# Shaping a minibinder against a DUF1659 protein

A phenylalanine on a strand, next to a helix rich in alanine, valine and isoleucine, distinguishes this site on a DUF1659 domain-containing protein from Clostridiaceae. All structures and outcomes here were computed by modelling each complex, and none was measured.

Target sequence: MAVTKNIDSVSLSIEVQKGTDKAGDPIYTKKTFSNIKKDAAPENVYAVADAIKGAMQAKTRDYFINESSSLANA

Starting binder, 89 residues: SLKKEIEKAIKELEKLAKKYKQKDVEKFLKNFKKKFEKGSDSFSEYLDLFKKFLKKNPDKFSDDGSEEGSELLDKMAELMFDVGEYFND

Predicted structure:
């Protein structure tokens, strides 16, 4: 009996300022880019994120690699 | 193969850019395709091309732009991720 964890999807999210709250603090939302290969090098993903950020006039915050995995018991 | 996936993605994105009448994206893809057909062995060359394209078109392809521009950006990003994988082994 062997339980396996399998990455099903990988995406990139960039936090982008979309306004301010009632106190004047910035509100960030995530722009997500899907369909990244499961073995993608983080350095390459970061470089693409930086390129996209550089074309945005809105403020950005953090980048994220999102991974979703399934569990199976073969 | 990933090479064939990239070639197909370029062709599909060229069709979409033409449908949306985005001449700047068509030009980007023409240059991108030429580099890929030549067998450039550096991801940085593609990344540089992408960066230069985006700097000339700020916010045009963001969420605040058109749905067509956002779709094109999504697909260009997917292309960039695949090319990075292709050269990164």
């Amino acid at each position: 009996m062997a339980v396996t964890k399998n990455i099903d999807s990988v995406s990139l999210s960039i936090e982008v300022q979309k306004g301010t709250d009632k106190a004047g603090d910035p509100i960030y939302t995530k722009k997500t880019f899907s369909n990244i290969k499961k073995d993608a090098a983080p350095e390459n993903v970061y470089a693409v994120a930086d390129a996209i950020k550089g074309a945005m006039q809105a403020k950005t915050r953090d980048y994220f690699i999102n991974e979703s995995s399934s569990l199976a018991n073969a | 193969s990933l090479k064939k996936e990239i070639e197909k993605a370029i062709k599909e994105l060229e069709k979409l850019a033409k449908k949306y009448k985005q001449k700047d994206v068509e030009k980007f893809l023409k240059n991108f395709k030429k580099k890929f057909e030549k067998g450039s062995d550096s991801f940085s060359e593609y990344l540089d091309l992408f960066k230069k394209f985006l700097k000339k078109n700020p916010d045009k392809f963001s969420d605040d732009g058109s749905e067509e521009g956002s779709e094109l950006l999504d697909k260009m990003a997917e292309l960039m991720f695949d090319v990075g994988e292709y050269f990164n082994d």

The binder's third helix lay along the target's helix from N44 to A55. Its fourth helix covered the target's F33, I36 and V48, with polar contacts around the edges. Each design was made from the best so far, called the baseline, and compared with it. Substituted residues always belong to the binder, and their contact partners to the target.

## Design 1: F50P

F50, in the binder's third helix, rested on the target's A51 and I52. With proline there, the design came out far behind in the prediction. P50 made no lasting contact, and the binder's D59 lost its hydrogen bonds to the target backbone. Proline probably both removed hydrophobic surface and disturbed the helix.

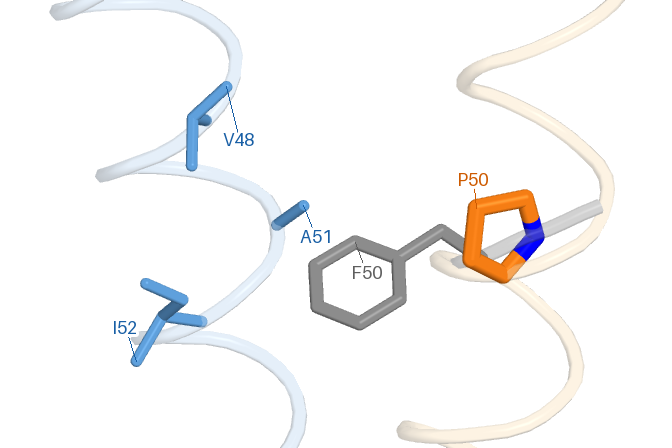
F50P near V48, A51 and I52, with the old side chain gray, the new one orange and target residues blue. Throughout, dashed lines are the polar contacts of just the one model drawn; the text follows the consensus of the predictions, so the two can differ.

## Design 2: F81M

F81, in the fourth helix, reached into a hydrophobic patch formed by the target's L12, F33, I36, V45 and V48. Methionine reduced predicted binding. It lost F33 while keeping the rest, and the binder's E78 stopped hydrogen bonding to N35. A flexible, unbranched chain may have filled this space less snugly.

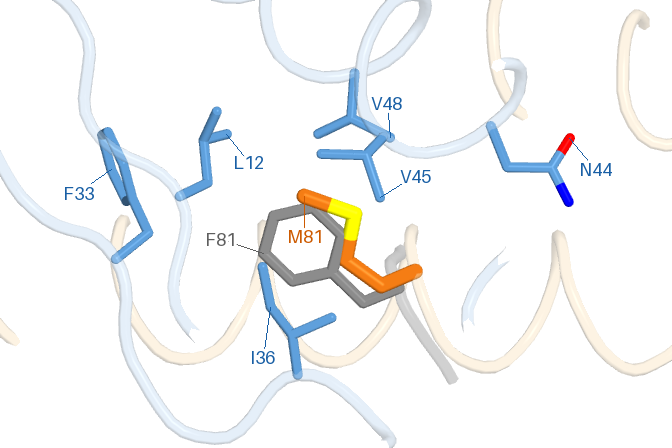
F81M among the target's L12, F33, I36, V45 and V48.

## Design 3: N88T

N88, at the end of the fourth helix, only grazed the target's A41 and N44. Predicted binding was essentially unchanged by threonine. T88 hydrogen bonded to N44, while the binder's D59 lost its backbone bond to A55. A new bond at the rim may earn little because water satisfies the same groups.

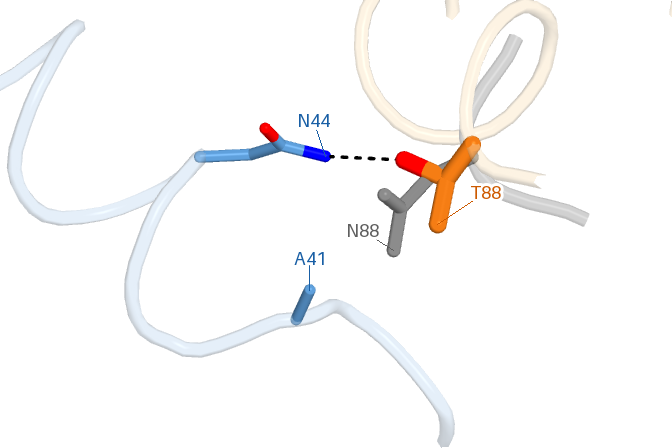
N88T beside the target's A41 and N44.

## Design 4: E85K

E85, in the fourth helix, lay against the target's K37 and close to the like charge of D39. Reversing its charge left the ranking about level. K85 formed a salt bridge with D39 but still lay against the positive K37, so it may have traded one repulsion for another.

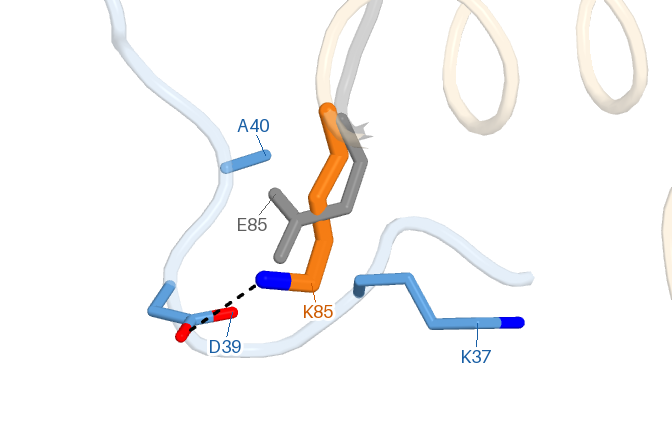
E85K with the target's K37, D39 and A40.

## Design 5: L54W

L54, in the third helix, fitted against the target's A51, I52 and A55. The tryptophan design ranked lower. W54 retained only A55, and the binder's D59 lost its hydrogen bonds to A55 and Q57. The large ring was probably unable to settle where leucine had.

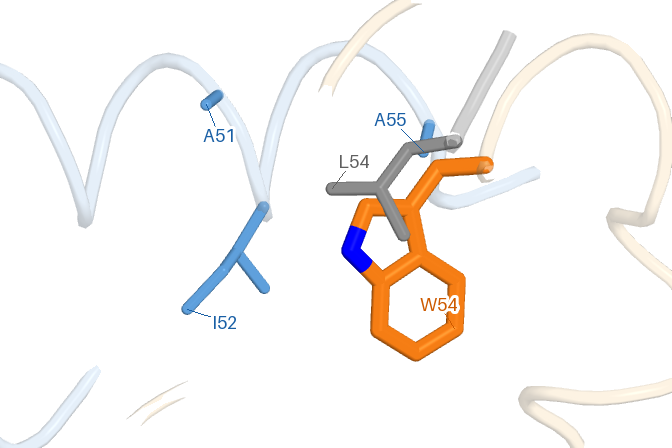
L54W against the target's A51, I52 and A55.

## Design 6: L2F/L47F/K51A/E78H

L2, in the first helix, brushed the target's K37. L47 and K51, in the third, touched A47 and A51 respectively, and E78, in the fourth, hydrogen bonded to N35. Together the substitutions caused a large predicted loss.

F2 leaned on K37 and F47 reached A51, but the new alanine kept little contact. H78 bonded to the S34 backbone instead of N35, and the binder's M80 left V48. Added bulk may have displaced the helices, though no single substitution could be blamed.

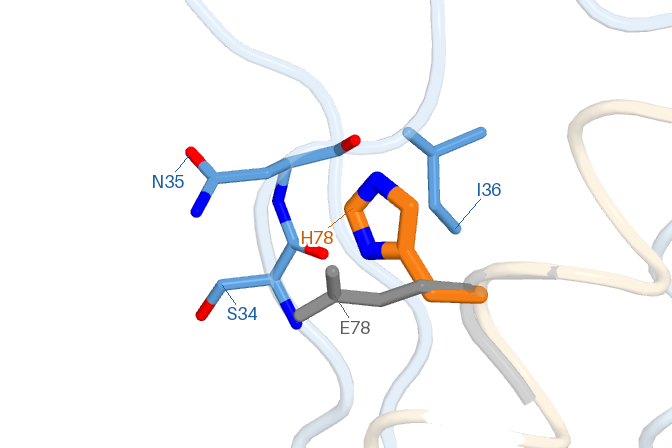
E78H near the target's S34, N35 and I36.

## Design 7: E5D

E5, in the first helix, formed a salt bridge with the target's K37. Aspartate made no appreciable difference to the prediction. The bridge survived, perhaps because the flexible lysine could reach a shorter partner.

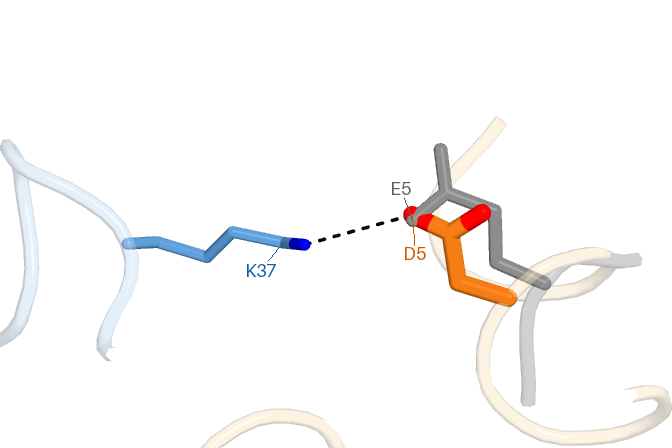
E5D and the target's K37.

## Design 8: F43T/L54Y/D63Q/A77Y

In the third helix, F43 touched the target's N44, and L54 touched A51, I52 and A55. D63, in the following loop, paired with K31, while A77, in the fourth helix, sat against F33. This combination ranked far lower. The model could not place the binder reliably, leaving the new contacts unknown. Crowding by the tyrosines was one plausible cause.

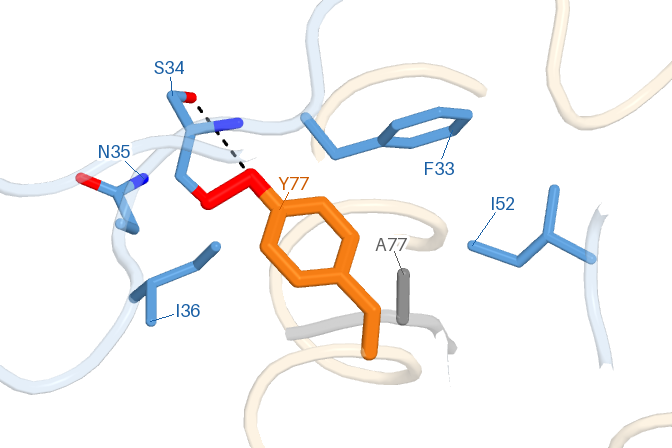
A77Y near the target's F33, I36 and I52.

## Design 9: F81V

Valine replaced the fourth-helix phenylalanine that contacted the target's L12, F33, I36, V45 and V48. The design came out ahead in the prediction and became the baseline.

V81 kept I36, V45 and V48 but gave up L12 and F33. Elsewhere, the binder's L47 gained V48, D74 gained F33 and L2 gained K37, while E5 lost its salt bridge and D59 its hydrogen bonds. A compact, branched side chain may have let the helices seat better. Since methionine had also lost F33 and ranked lower, shape seemed to matter more than reach.

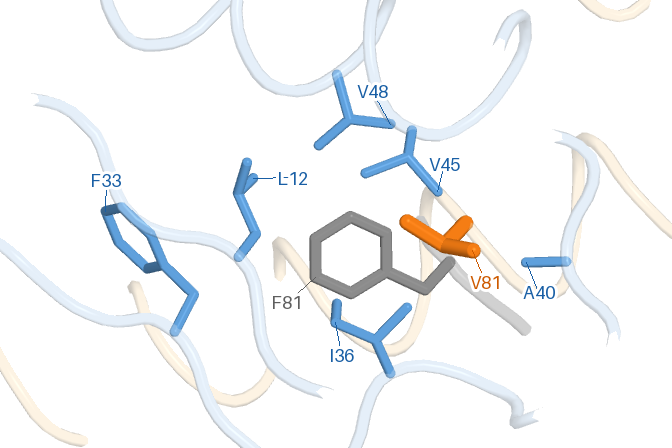
F81V among the target's L12, F33, I36, V45 and V48.

## Design 10: F43L/K55Q/F61Q/D63S

On the new baseline, F43 touched the target's N44, and K55, also in the third helix, skimmed G54 and A55. In the loop, F61 had no regular partner and D63 only brushed K31. Predicted binding was reduced.

Q55 met A55, and Q61 bonded to the A55 backbone and touched M56. However, L43 made only faint contact, S63 made none, and the binder's F50 and V81 lost A51 and V45 respectively. Looser central packing may have outweighed the additions.

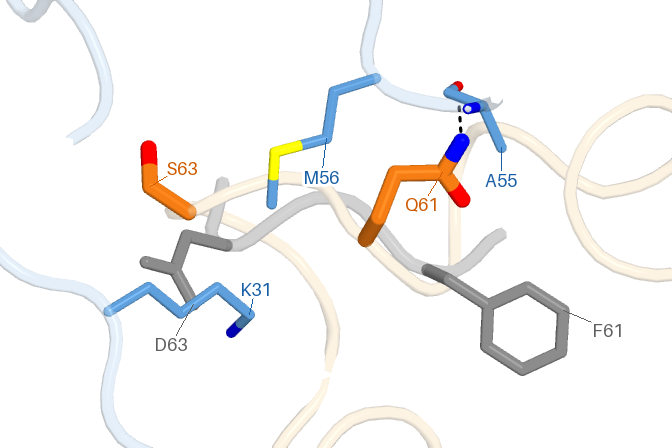
F61Q and D63S near the target's K31, A55 and M56.

## Design 11: D74E

D74, in the fourth helix, touched the target's F33 and hydrogen bonded to both the backbone and side chain of S34. Glutamate ranked about the same. It preserved these interactions and added packing against S34, suggesting that the strand edge accepted either length of acid.

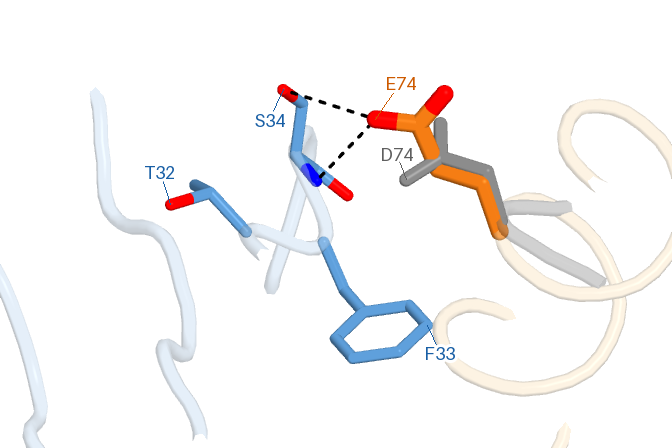
D74E beside the target's T32, F33 and S34.

## Design 12: L47P/K55G/L73I/A77L

In the third helix, L47 covered the target's A47 and V48, and K55 skimmed G54 and A55. In the fourth, L73 and A77 both met F33, with L73 also reaching I52. The predicted loss was large, and no dependable binding arrangement emerged. Proline and glycine could have weakened the helix, and leucine could have crowded F33, but these effects were not separated.

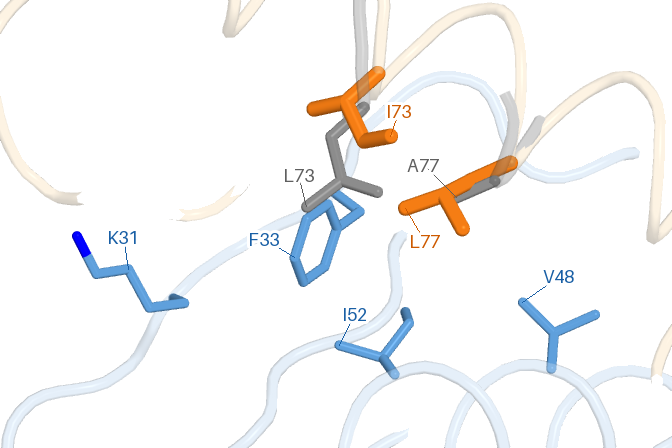
A77L and L73I near the target's F33, V48 and I52.

## Design 13: L73Y

L73 spanned the target's strand and helix by touching F33 and I52. The tyrosine version was expected to be a weaker binder. Y73 hardly met F33 and lost I52, as the binder's L54 also did. The rigid ring with its polar tip probably fitted this hydrophobic junction poorly.

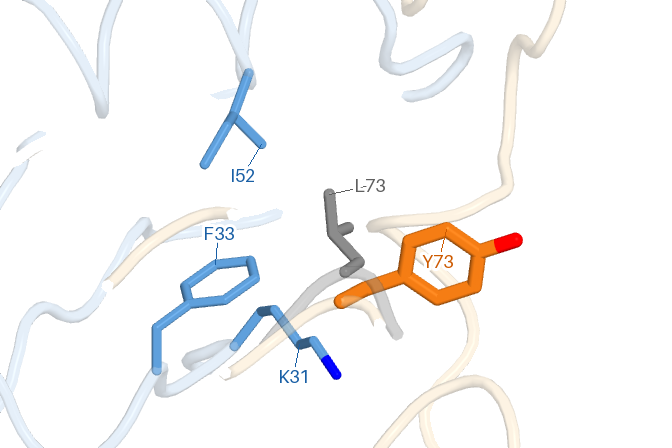
Position 73 in L73Y, with the target's K31, F33 and I52.

## Design 14: K55R

K55, in the third helix, made only glancing contact with the target's G54 and A55. Arginine left predicted binding unchanged. R55 remained marginal, as might be expected of a similar charge at the rim, and a new salt bridge from the binder's D63 to K18 brought no evident benefit.

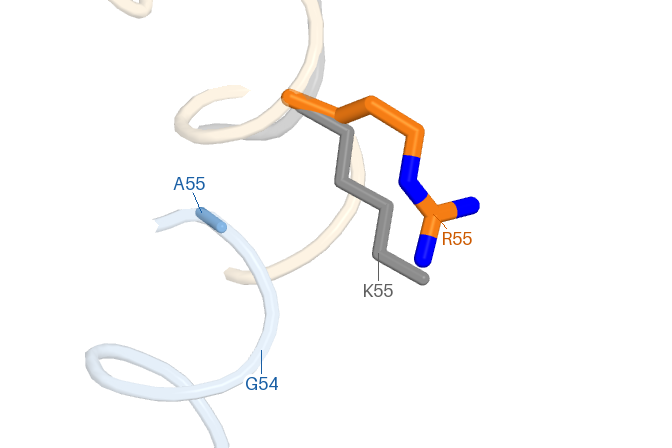
K55R near the target's G54 and A55.

## Design 15: L47M

L47, in the third helix, lay over the target's A47 and V48. Methionine produced neither a predicted gain nor a loss. It kept both partners, although the binder's F43 lost N44 and L54 gained A51. This position apparently tolerated another hydrophobic chain of similar size.

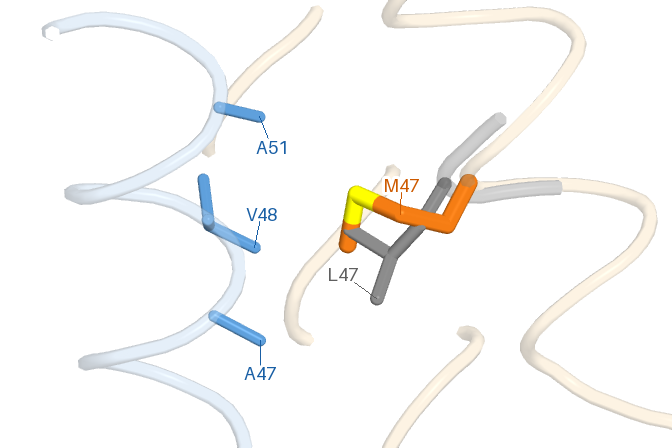
L47M over the target's A47, V48 and A51.

## Design 16: K51I/P58Q/D63P/E85K

K51, in the third helix, touched the target's A51, while loop residues P58 and D63 grazed A55/Q57 and K31 respectively. In this baseline, E85 lay against K37 and A40 and hydrogen bonded to N44 and the A41 backbone. The design fell far behind in the prediction.

I51 kept A51, Q58 bonded to A55 and Q57, and P63 met V16. K85 paired with D39 but lacked the glutamate's hydrogen bonds. That loss or an altered loop shape may have hurt, although E85K alone had been neutral on the starting binder. The contacts did not explain so large a drop.

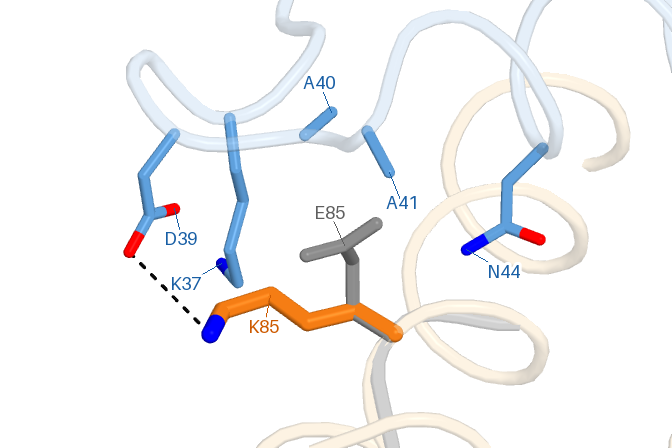
E85K among the target's K37, D39, A40, A41 and N44.

## Design 17: F61T/D74E/E78Q/D82L

Loop residue F61 had no regular partner. Along the fourth helix, D74 met the target's F33 and S34, E78 lay against N35, and D82 barely reached K37. Predicted binding improved, and all four substitutions passed into the baseline.

T61 bonded to the A55 backbone and touched A55 and M56. E74 and Q78 both bonded to the S34 backbone, and L82 lay against K37, presumably along its hydrocarbon stem. The binder's L47 lost V48. D74E alone had been neutral, and Q61 had made contacts like those of T61 in a lower-ranked design, so the gain could be credited only to the combination.

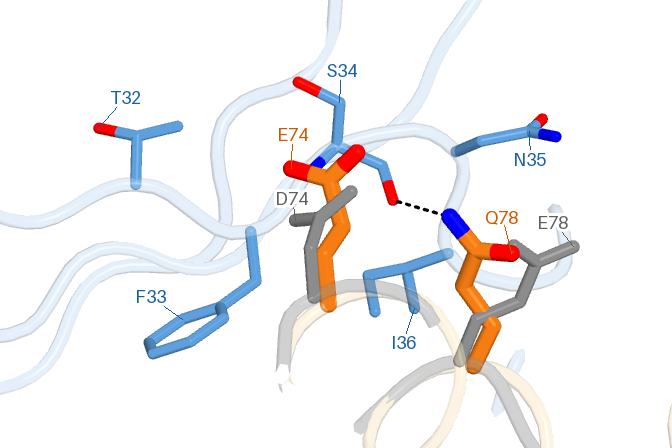
D74E and E78Q along the target's F33, S34 and N35.

## Design 18: L2I/F50Q/E74L/M80L

L2, in the first helix, touched the target's K37, and F50, in the third, covered A51 and I52. In the fourth, E74 met F33 and bonded to S34, and M80 touched V48. The design ranked lower than the new baseline.

I2 and L80 kept their partners. Q50 made only faint contact, L74 packed against the strand without a hydrogen bond, and the binder's L73 lost I52. Polarity on the hydrophobic patch and its absence at the strand edge were both plausible costs.

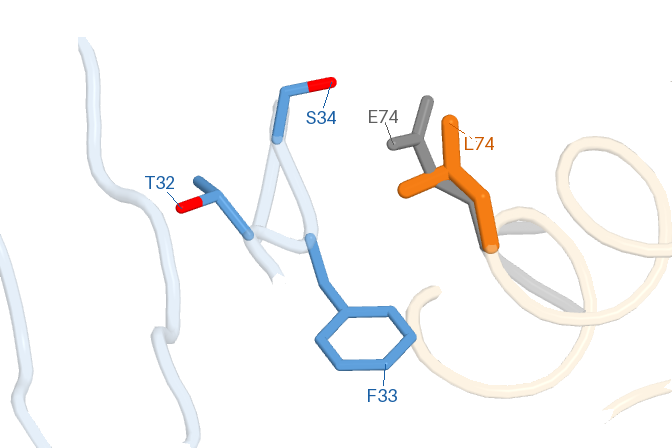
E74L beside the target's T32, F33 and S34.

## Design 19: N31D

The binder's N31, in the second helix, had no sustained contact with the target. Predicted binding stayed about the same with aspartate. D31 was likewise out of contact, probably too distant for its charge to matter.

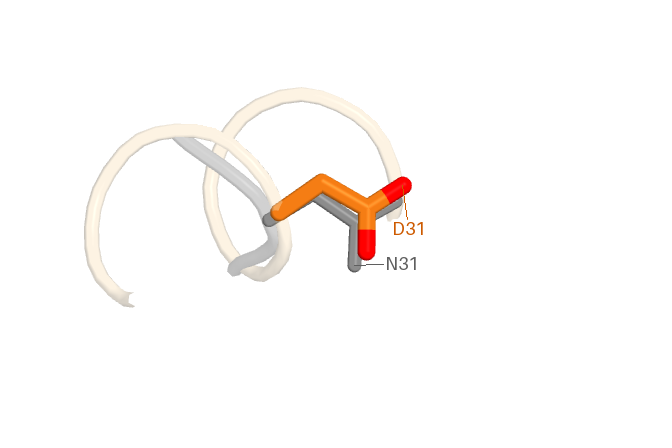
N31D, with no target residue near enough to be drawn.

## What the predictions favored

Design 17 was the best overall, carrying F61T/D74E/E78Q/F81V/D82L. It ranked above the starting binder, and its interface was modelled with confidence.

Final sequence: SLKKEIEKAIKELEKLAKKYKQKDVEKFLKNFKKKFEKGSDSFSEYLDLFKKFLKKNPDKTSDDGSEEGSELLEKMAQLMVLVGEYFND

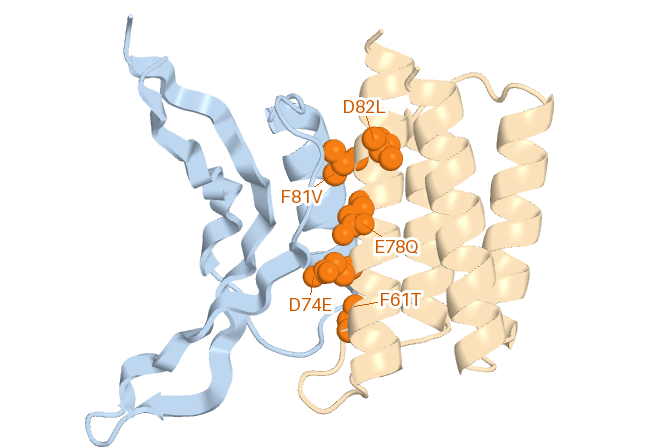
The final complex, with the target pale blue, the binder pale orange and side chains that differ from the start shown as orange spheres.

The predictions favored a closely fitted hydrophobic center. Valine at binder position 81 suited the target's I36, V45 and V48 better than phenylalanine or methionine. The binder's F50, L54 and L73 gathered around I52, with L73 and the small A77 against F33. M80 covered V48, and position 47 accepted leucine or methionine.

Around this center, the best design offered hydrogen bonds to the target backbone: T61 to A55, E74 and Q78 to S34, and E85 to A41. The binder's L2 and L82 lay against K37. These contacts were favored as a set, and their individual worth remained uncertain.

The predictions disfavored proline in the third helix and bulky rings at positions 54 and 73. Larger residues at 77 and glutamine at 50 were also suspect, though tried only in combinations. Adding a lone hydrogen bond or salt bridge at the rim brought no predicted gain.